# Side-chain swaps in an antibody Fv against a bacterial DUF86 domain-containing protein

The target, a bacterial DUF86 domain-containing protein: MDWPLIEQKLESLRRSIFRVKEKCPETAAGLAADYDAQDILSLNLTRAVQMCVDIGAHLVSDSKFPPPGTMGKTFDILCDVGIISADLAGRMKKAVGFRNIAVHNYESINWAIVFAIATTHIRDFEEFARAVSRLSDTH

The starting Fv, numbered sequentially along each chain: VH: QVQLVQSGAEVKKPGASVKVSCKASGYSLDMSLIHWVRQAPGQGLEWMGRINPEYFIIKYAPRLQDRVTMTRDTSTSTVYMELSSLRSEDTAVYYCARIAYSRPDDYWGQGTTVTVSS VL: DVVMTQSPLSLPVTLGQPASISCKSSQSLLLGNGNNALHWFQQRPGQSPRRLIYKASNRGSGVPDRFSGSGSGTDFTLKISRVEAEDVGVYYCMQNDYDYSTFGQGTRLEIK

Predicted structure:
């Protein structure tokens, strides 16, 4: 297990979370009307999801874990081995759905959903970071 | 073929401890979340706790947390459950099992009978 | 603690007829992705348990399609569409949250 690499990815995740919180407009309508905020939030939320997937994939790929078939399956495996709760795994899988739209179909983005991710569901990324940080601290 | 093989039956006196082993063969324990479940004679199943042996992540049932200890030896693909300060009501069959939330397979040990009597 | 309550506790059934077992949770088991953290287990006489249903409605490996699970939130049901002799045993529901798991009391299925 490469714990320094995991810590590096955790720091990148924290920076992306901070950037989302810093630049999120006060309302969903404000976000829908602000192209600069749209770009900043979509980029940093996409990065946050990718960091969580990369951390998860590294944790499950170290020697003896089976490789996940999709990004969402990474979180199911982390739940199955007791690293995260089933509820957190489910919420993280929804965030993968957003990332896929943002990467492959940007014109289909619903900015009210992005606003909810950036304000309410940002705590899911923080909860994931805490779970991995606790694991890294004991190894 | 995945198998979980448990240690043999034990007879103990009140106040003693028992350590039950659960060895995986045909499957790496590093990829597992192992549960411990017991069943008193004529009674239902009682969850005792779980262990991820690779990362040593453990959760104990609150009612048992002061008497149960789970450990592992990854070199032998074995997990252990130790129950201390035994009482007559600890007489049960003790199972280990791999029970995944998201996967369809589960694997159970054959059970270990622990009898606590004076 | 999440309390799991099964009914009935004893279920005599005529061979070939349907059977239905209820499980109620003291707290919602509905997760953020719409799945439920509930499993069903079967224990045949003299054997270790095995899982029949995971995530409320998904059959485990090798489980016959006469077994089905349904429900959401706090109310769940296990159904056997046509009871066979090999179905004799005790059935348990189990909640599986991150911190703790708990089993229901069990439902003993017998052939009348």

All structures and binding effects described here were computed rather than measured.

## Round 1: VH N52F

Swapping asparagine for phenylalanine at VH position 52, in CDR-H2, gave a variant that ranked far worse than the start. VH N52 had formed a hydrogen bond to the backbone of target V81. A phenylalanine side chain cannot make that bond and needs much more room. Either could have mattered, but the variant could not be placed reliably on the target, so the cause stayed uncertain. The starting design was kept.

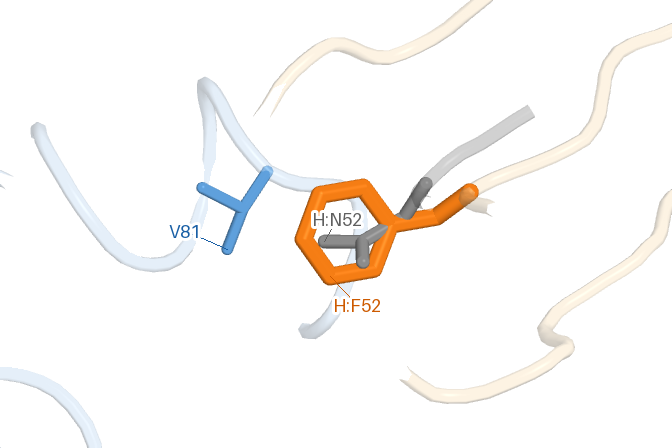
VH N52F near target V81, with the old side chain in gray, the new one in orange and the target in blue. The close-ups each come from a single predicted structure, whose polar contacts are dashed; the discussion ignores those that don't recur across predictions.

## Round 2: VL N33D

With N33D in CDR-L1, predicted affinity rose sharply, and this variant became the best design so far. The asparagine had rested against target G90. The aspartate, similar in shape but negatively charged, kept that contact and formed a salt bridge with target K93.

That pairing probably drove the gain, which came despite the new charge lying near acidic target D76. Nearby, VL G32 lost its backbone hydrogen bonds to target D87 and K94, while VL D97 gained a backbone hydrogen bond with target D87, with their negative charges close together.

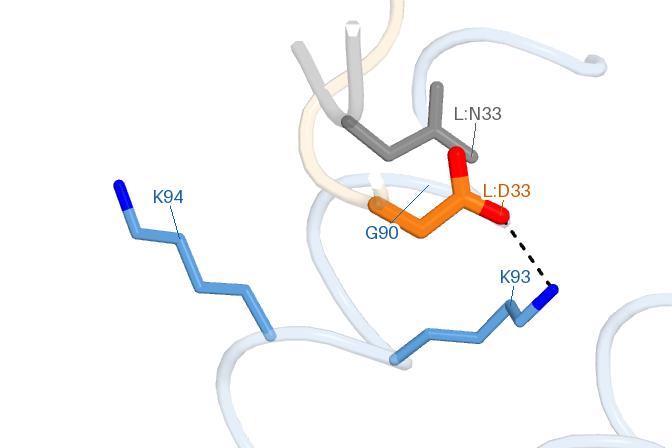
VL N33D with target G90, K93 and K94.

## Round 3: VH N52L

Leucine at VH position 52 came out far behind in the prediction and was not kept. It is closer to asparagine in size than phenylalanine is, but its nonpolar side chain is equally unable to hydrogen-bond to the backbone of target V81. Again no trustworthy model of the complex emerged, so there were no new contacts to explain the drop.

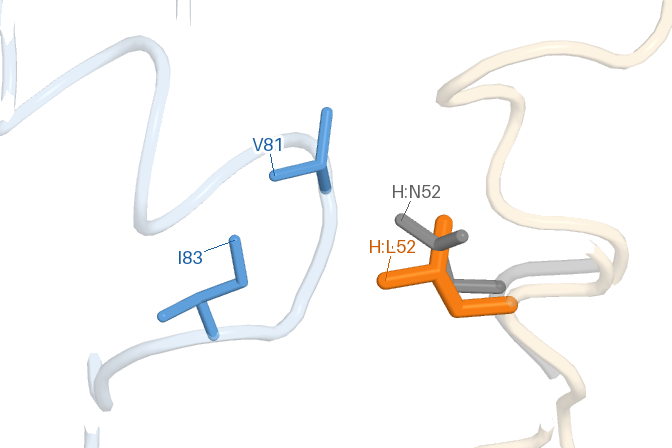
VH N52L beside target V81 and I83.

## Round 4: VH E54Y

The CDR-H2 swap E54Y ranked better and joined VL N33D in the best design so far. The glutamate had only grazed target D62 and H139, whereas the tyrosine lay against D62 and formed a hydrogen bond with it. A neutral hydrogen-bond donor plausibly suited this acidic spot better than another carboxylate did. Next door, VH Y55 traded a contact with target M1 for one with target L59.

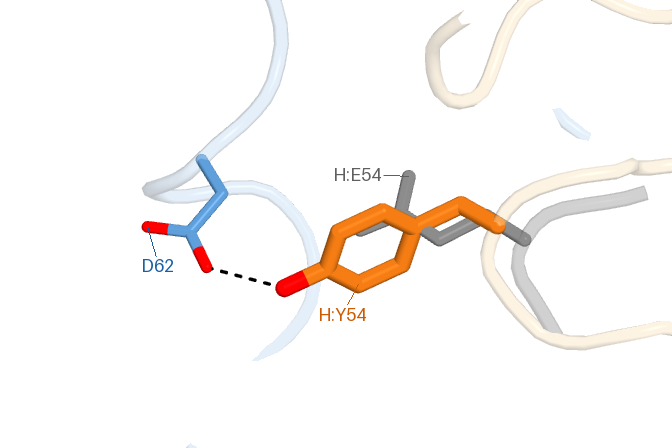
VH E54Y next to target D62.

## Round 5: VH M31Y

Predicted affinity fell when tyrosine replaced VH M31 in CDR-H1, so the methionine stayed. Its flexible side chain had touched target V60, D62, S63 and V81, while the tyrosine met S63 and K64. VH Y55 also lost its packing against target W3, L59 and H139, although it reached V81. The cost may have come partly from this disturbance of a neighbouring loop.

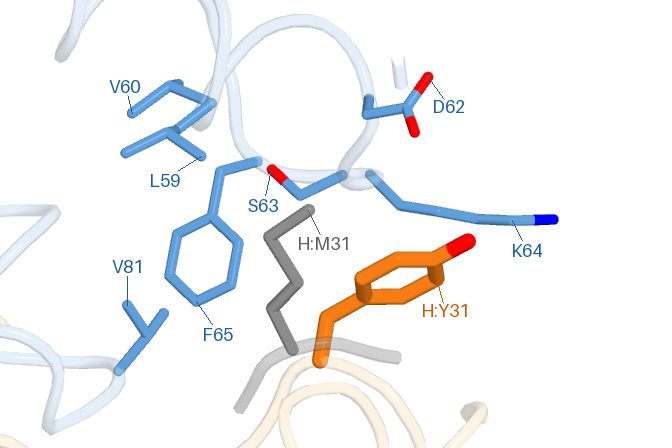
VH M31Y among target residues including V60, D62, S63, K64 and V81.

## Round 6: VH S102R

Placing arginine at VH position 102, in CDR-H3, made the design rank far worse, and the swap was dropped. The serine had sat against target D76 and hydrogen-bonded to target D80 through both its backbone and its side chain. A positive charge might seem suited to these acidic neighbours, but arginine may have been too long for the space. Without a dependable model of the variant bound to the target, that remained an inference.

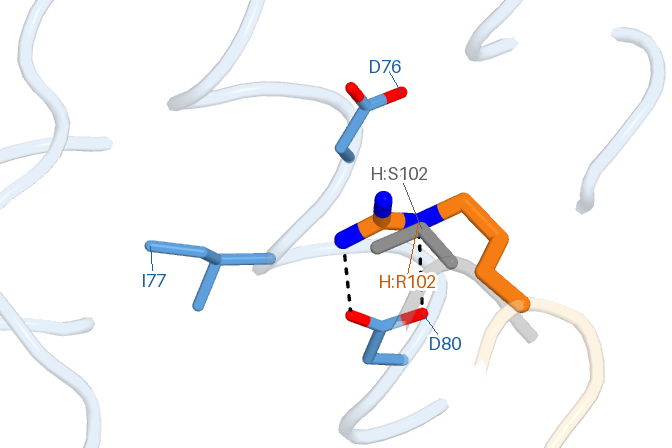
VH S102R with target D76, I77 and D80.

## Round 7: VL G32K

G32K in CDR-L1 left predicted affinity about where it was. The glycine had made only glancing contact with target G90, R91 and K94. The lysine leaned on R91, and its backbone formed a hydrogen bond to K94. Any benefit may have been offset by putting a positive charge beside basic residues, or by restraining a long, flexible side chain. Glycine was retained.

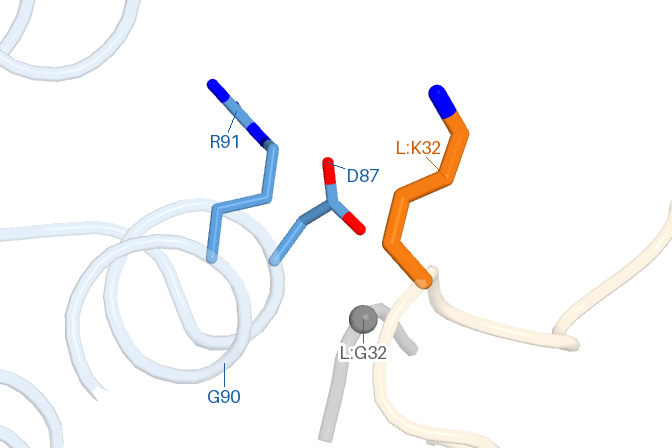
VL G32K near target D87, G90 and R91.

## Round 8: VL D97R

The charge reversal D97R in CDR-L3 came out ahead in the prediction. The aspartate had held its negative charge close to target D87. The arginine lay against D87, formed a salt bridge with it and made backbone-to-backbone hydrogen bonds with target A86 and D87. Relief of the repulsion, the new bonds or both could explain the gain. The best design so far now carried VH E54Y and VL N33D/D97R.

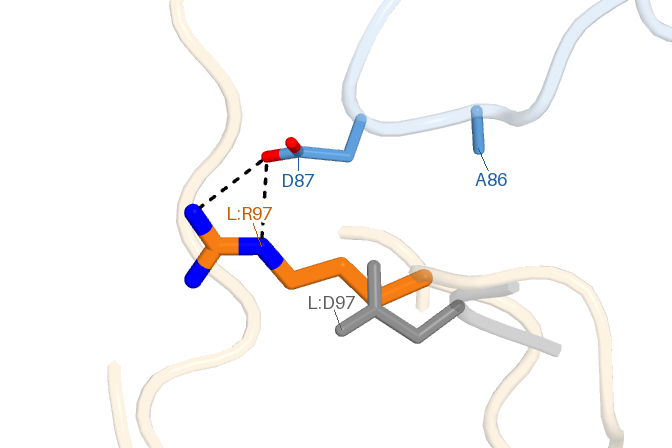
VL D97R beside target A86 and D87.

## Round 9: VL D33T

Threonine in place of VL D33 ranked worse. It still touched target G90 and K93, but the salt bridge to K93 and the backbone hydrogen bond with G90 were gone. Both neutral residues seen at this CDR-L1 position, asparagine and threonine, had now trailed aspartate, which supported the view that its charge mattered. The aspartate stayed.

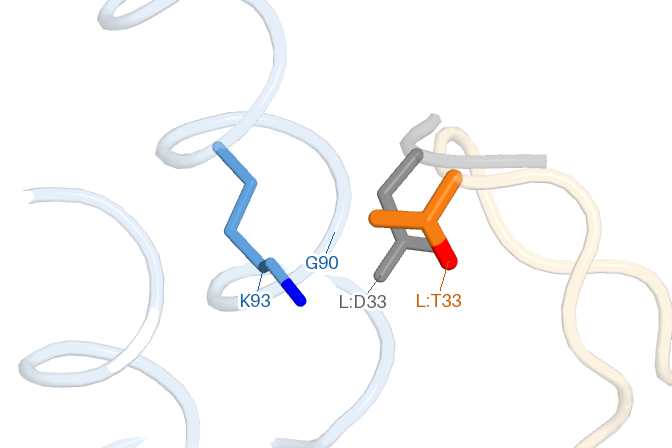
VL D33T with target G90 and K93.

## Round 10: VH N52L

N52L was tried again, now alongside VH E54Y and VL N33D/D97R, and ranked about level with the best design so far. The leucine gave up the hydrogen bond to the backbone of target V81 and settled against hydrophobic target V81 and I83, perhaps an even trade.

The same swap had ranked far worse in round 3, so its effect appeared to depend on the surrounding sequence, and the hydrogen bond could not be called indispensable. The contacts did not explain the difference. Asparagine was kept.

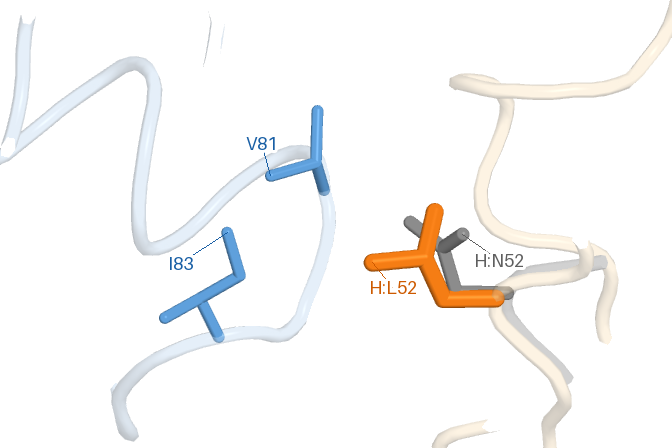
VH N52L shown with target V81 and I83.

## Round 11: VH M31G

Removing the side chain at VH position 31 with M31G made little difference to predicted affinity. The methionine had been touching target D62 and S63, while the glycine only brushed target V81, which VH Y55 now also contacted. The methionine's contacts therefore seemed to be worth little, suggesting that their loss alone had not caused the fall in round 5. The swap was not carried forward.

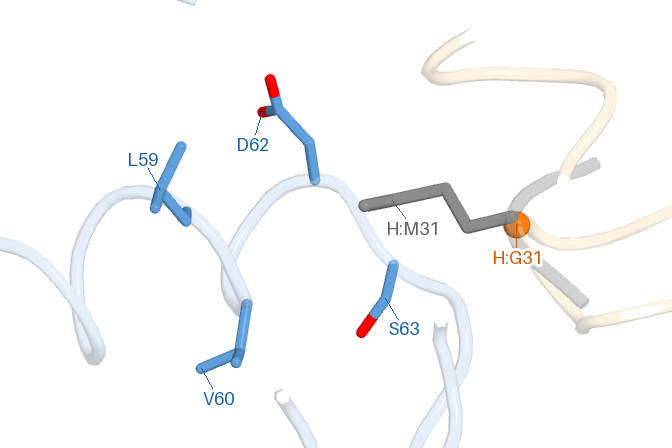
VH M31G near target L59, V60, D62 and S63.

## Round 12: VL R97H

Histidine at VL position 97 came out roughly even with arginine in the prediction. It kept the contact and backbone hydrogen bond with target D87, but lost the salt bridge and the backbone bond with target A86. Because a mostly neutral residue did about as well, the gain in round 8 probably owed more to removing a negative charge than to adding a positive one. Arginine remained in place.

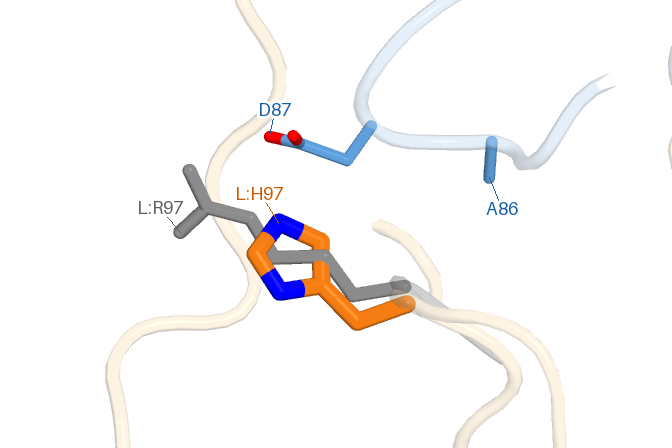
VL R97H next to target A86 and D87.

## Round 13: VH R50L

The ranking hardly moved with R50L in CDR-H2. The arginine had only skimmed target G82, and the shorter leucine made no consistent contact with the target. VH I57 picked up a contact with G82, while VL R97 lost its backbone bond with target A86. VH position 50 seemed to contribute little directly, and it was left as arginine.

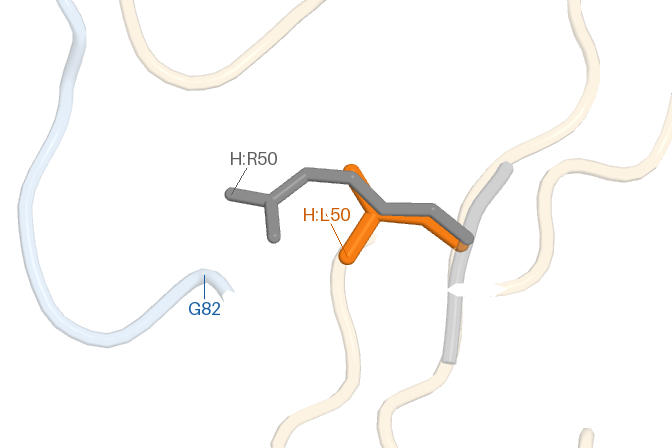
VH R50L with target G82.

## Round 14: VL Y98F

Y98F, which removed a hydroxyl group from CDR-L3, ranked about the same as the best design so far. Tyrosine and phenylalanine both rested against target D87, so the hydroxyl appeared dispensable. Since both residues have an aromatic ring, this round did not test whether the ring itself was needed. Tyrosine was retained.

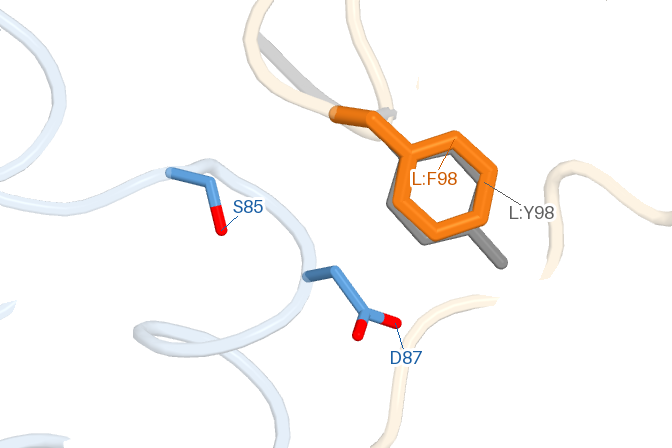
VL Y98F beside target S85 and D87.

## Round 15: VH M31F

Predicted affinity held about steady with phenylalanine at VH position 31, and the swap was not adopted. The methionine's contacts with target D62 and S63 disappeared, and the ring found no lasting partner on the target. With glycine and phenylalanine both tolerated, size alone could not explain the result for tyrosine. Its hydroxyl, its effect on VH Y55 or the earlier sequence in which it was tested may have been responsible.

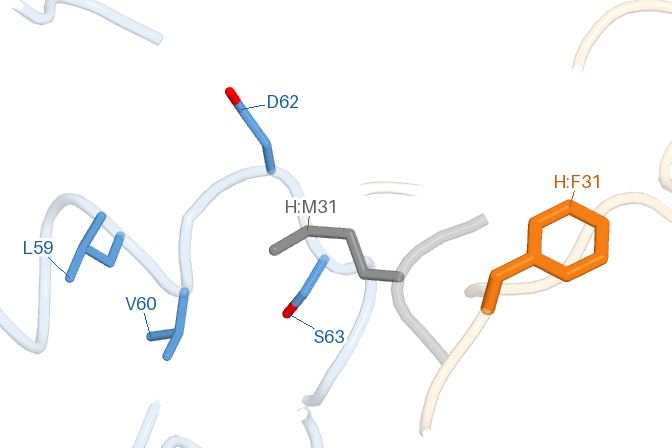
VH M31F with target L59, V60, D62 and S63.

## Round 16: VL L31A

Shortening VL L31 to alanine in CDR-L1 made predicted affinity fall steeply. The leucine had nestled against target A86, whereas the alanine scarcely reached A86 or D87. VL D33 also lost its backbone hydrogen bond with target G90 and its packing against G90 and K93, and a new backbone bond from VL G32 to target D87 did not make up for the losses. The leucine, which was kept, probably both supplied a hydrophobic contact and held the loop in position.

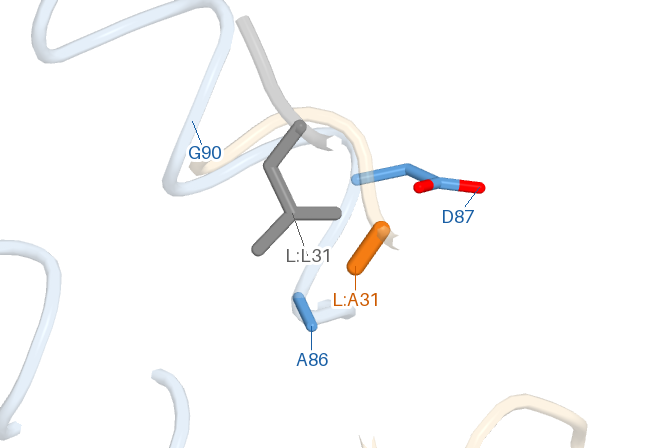
VL L31A near target A86, D87 and G90.

## The final design: VH E54Y and VL N33D/D97R

The best design overall was the one from round 8. It ranked far better than the start, and its interface was predicted with confidence.

Its sequence: VH: QVQLVQSGAEVKKPGASVKVSCKASGYSLDMSLIHWVRQAPGQGLEWMGRINPYYFIIKYAPRLQDRVTMTRDTSTSTVYMELSSLRSEDTAVYYCARIAYSRPDDYWGQGTTVTVSS VL: DVVMTQSPLSLPVTLGQPASISCKSSQSLLLGDGNNALHWFQQRPGQSPRRLIYKASNRGSGVPDRFSGSGSGTDFTLKISRVEAEDVGVYYCMQNRYDYSTFGQGTRLEIK

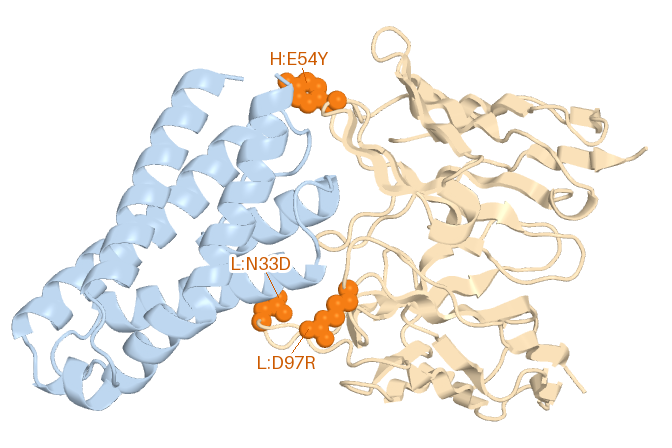
The whole final complex, with the target in pale blue, the binder in pale orange and the side chains of VH E54Y and VL N33D/D97R as orange spheres.

## What this target wants from a binder

On VL, the predictions favored matching the target's local charges: aspartate at position 33 to pair with target K93, and arginine or histidine at position 97 beside target D87. They also favored leucine at VL position 31, a hydrophobic side chain long enough to reach target A86.

On VH, they favored tyrosine at position 54 to hydrogen-bond with target D62, and the small, polar serine at position 102 against target D76 and D80. Asparagine was the safest choice at VH position 52, where leucine was tolerated only in the later sequence. VH L33, Y55 and I57 together covered hydrophobic target residues including V81, I83 and L135 in the model, but were never swapped, so their importance went untested.

The swaps tried at VH position 50 and VL positions 32 and 98 made little difference, and VH position 31 accepted glycine or phenylalanine. The predictions argued against tyrosine at that position, phenylalanine at VH 52, arginine at VH 102, alanine at VL 31, asparagine or threonine at VL 33, and acidic side chains facing target D62 or D87.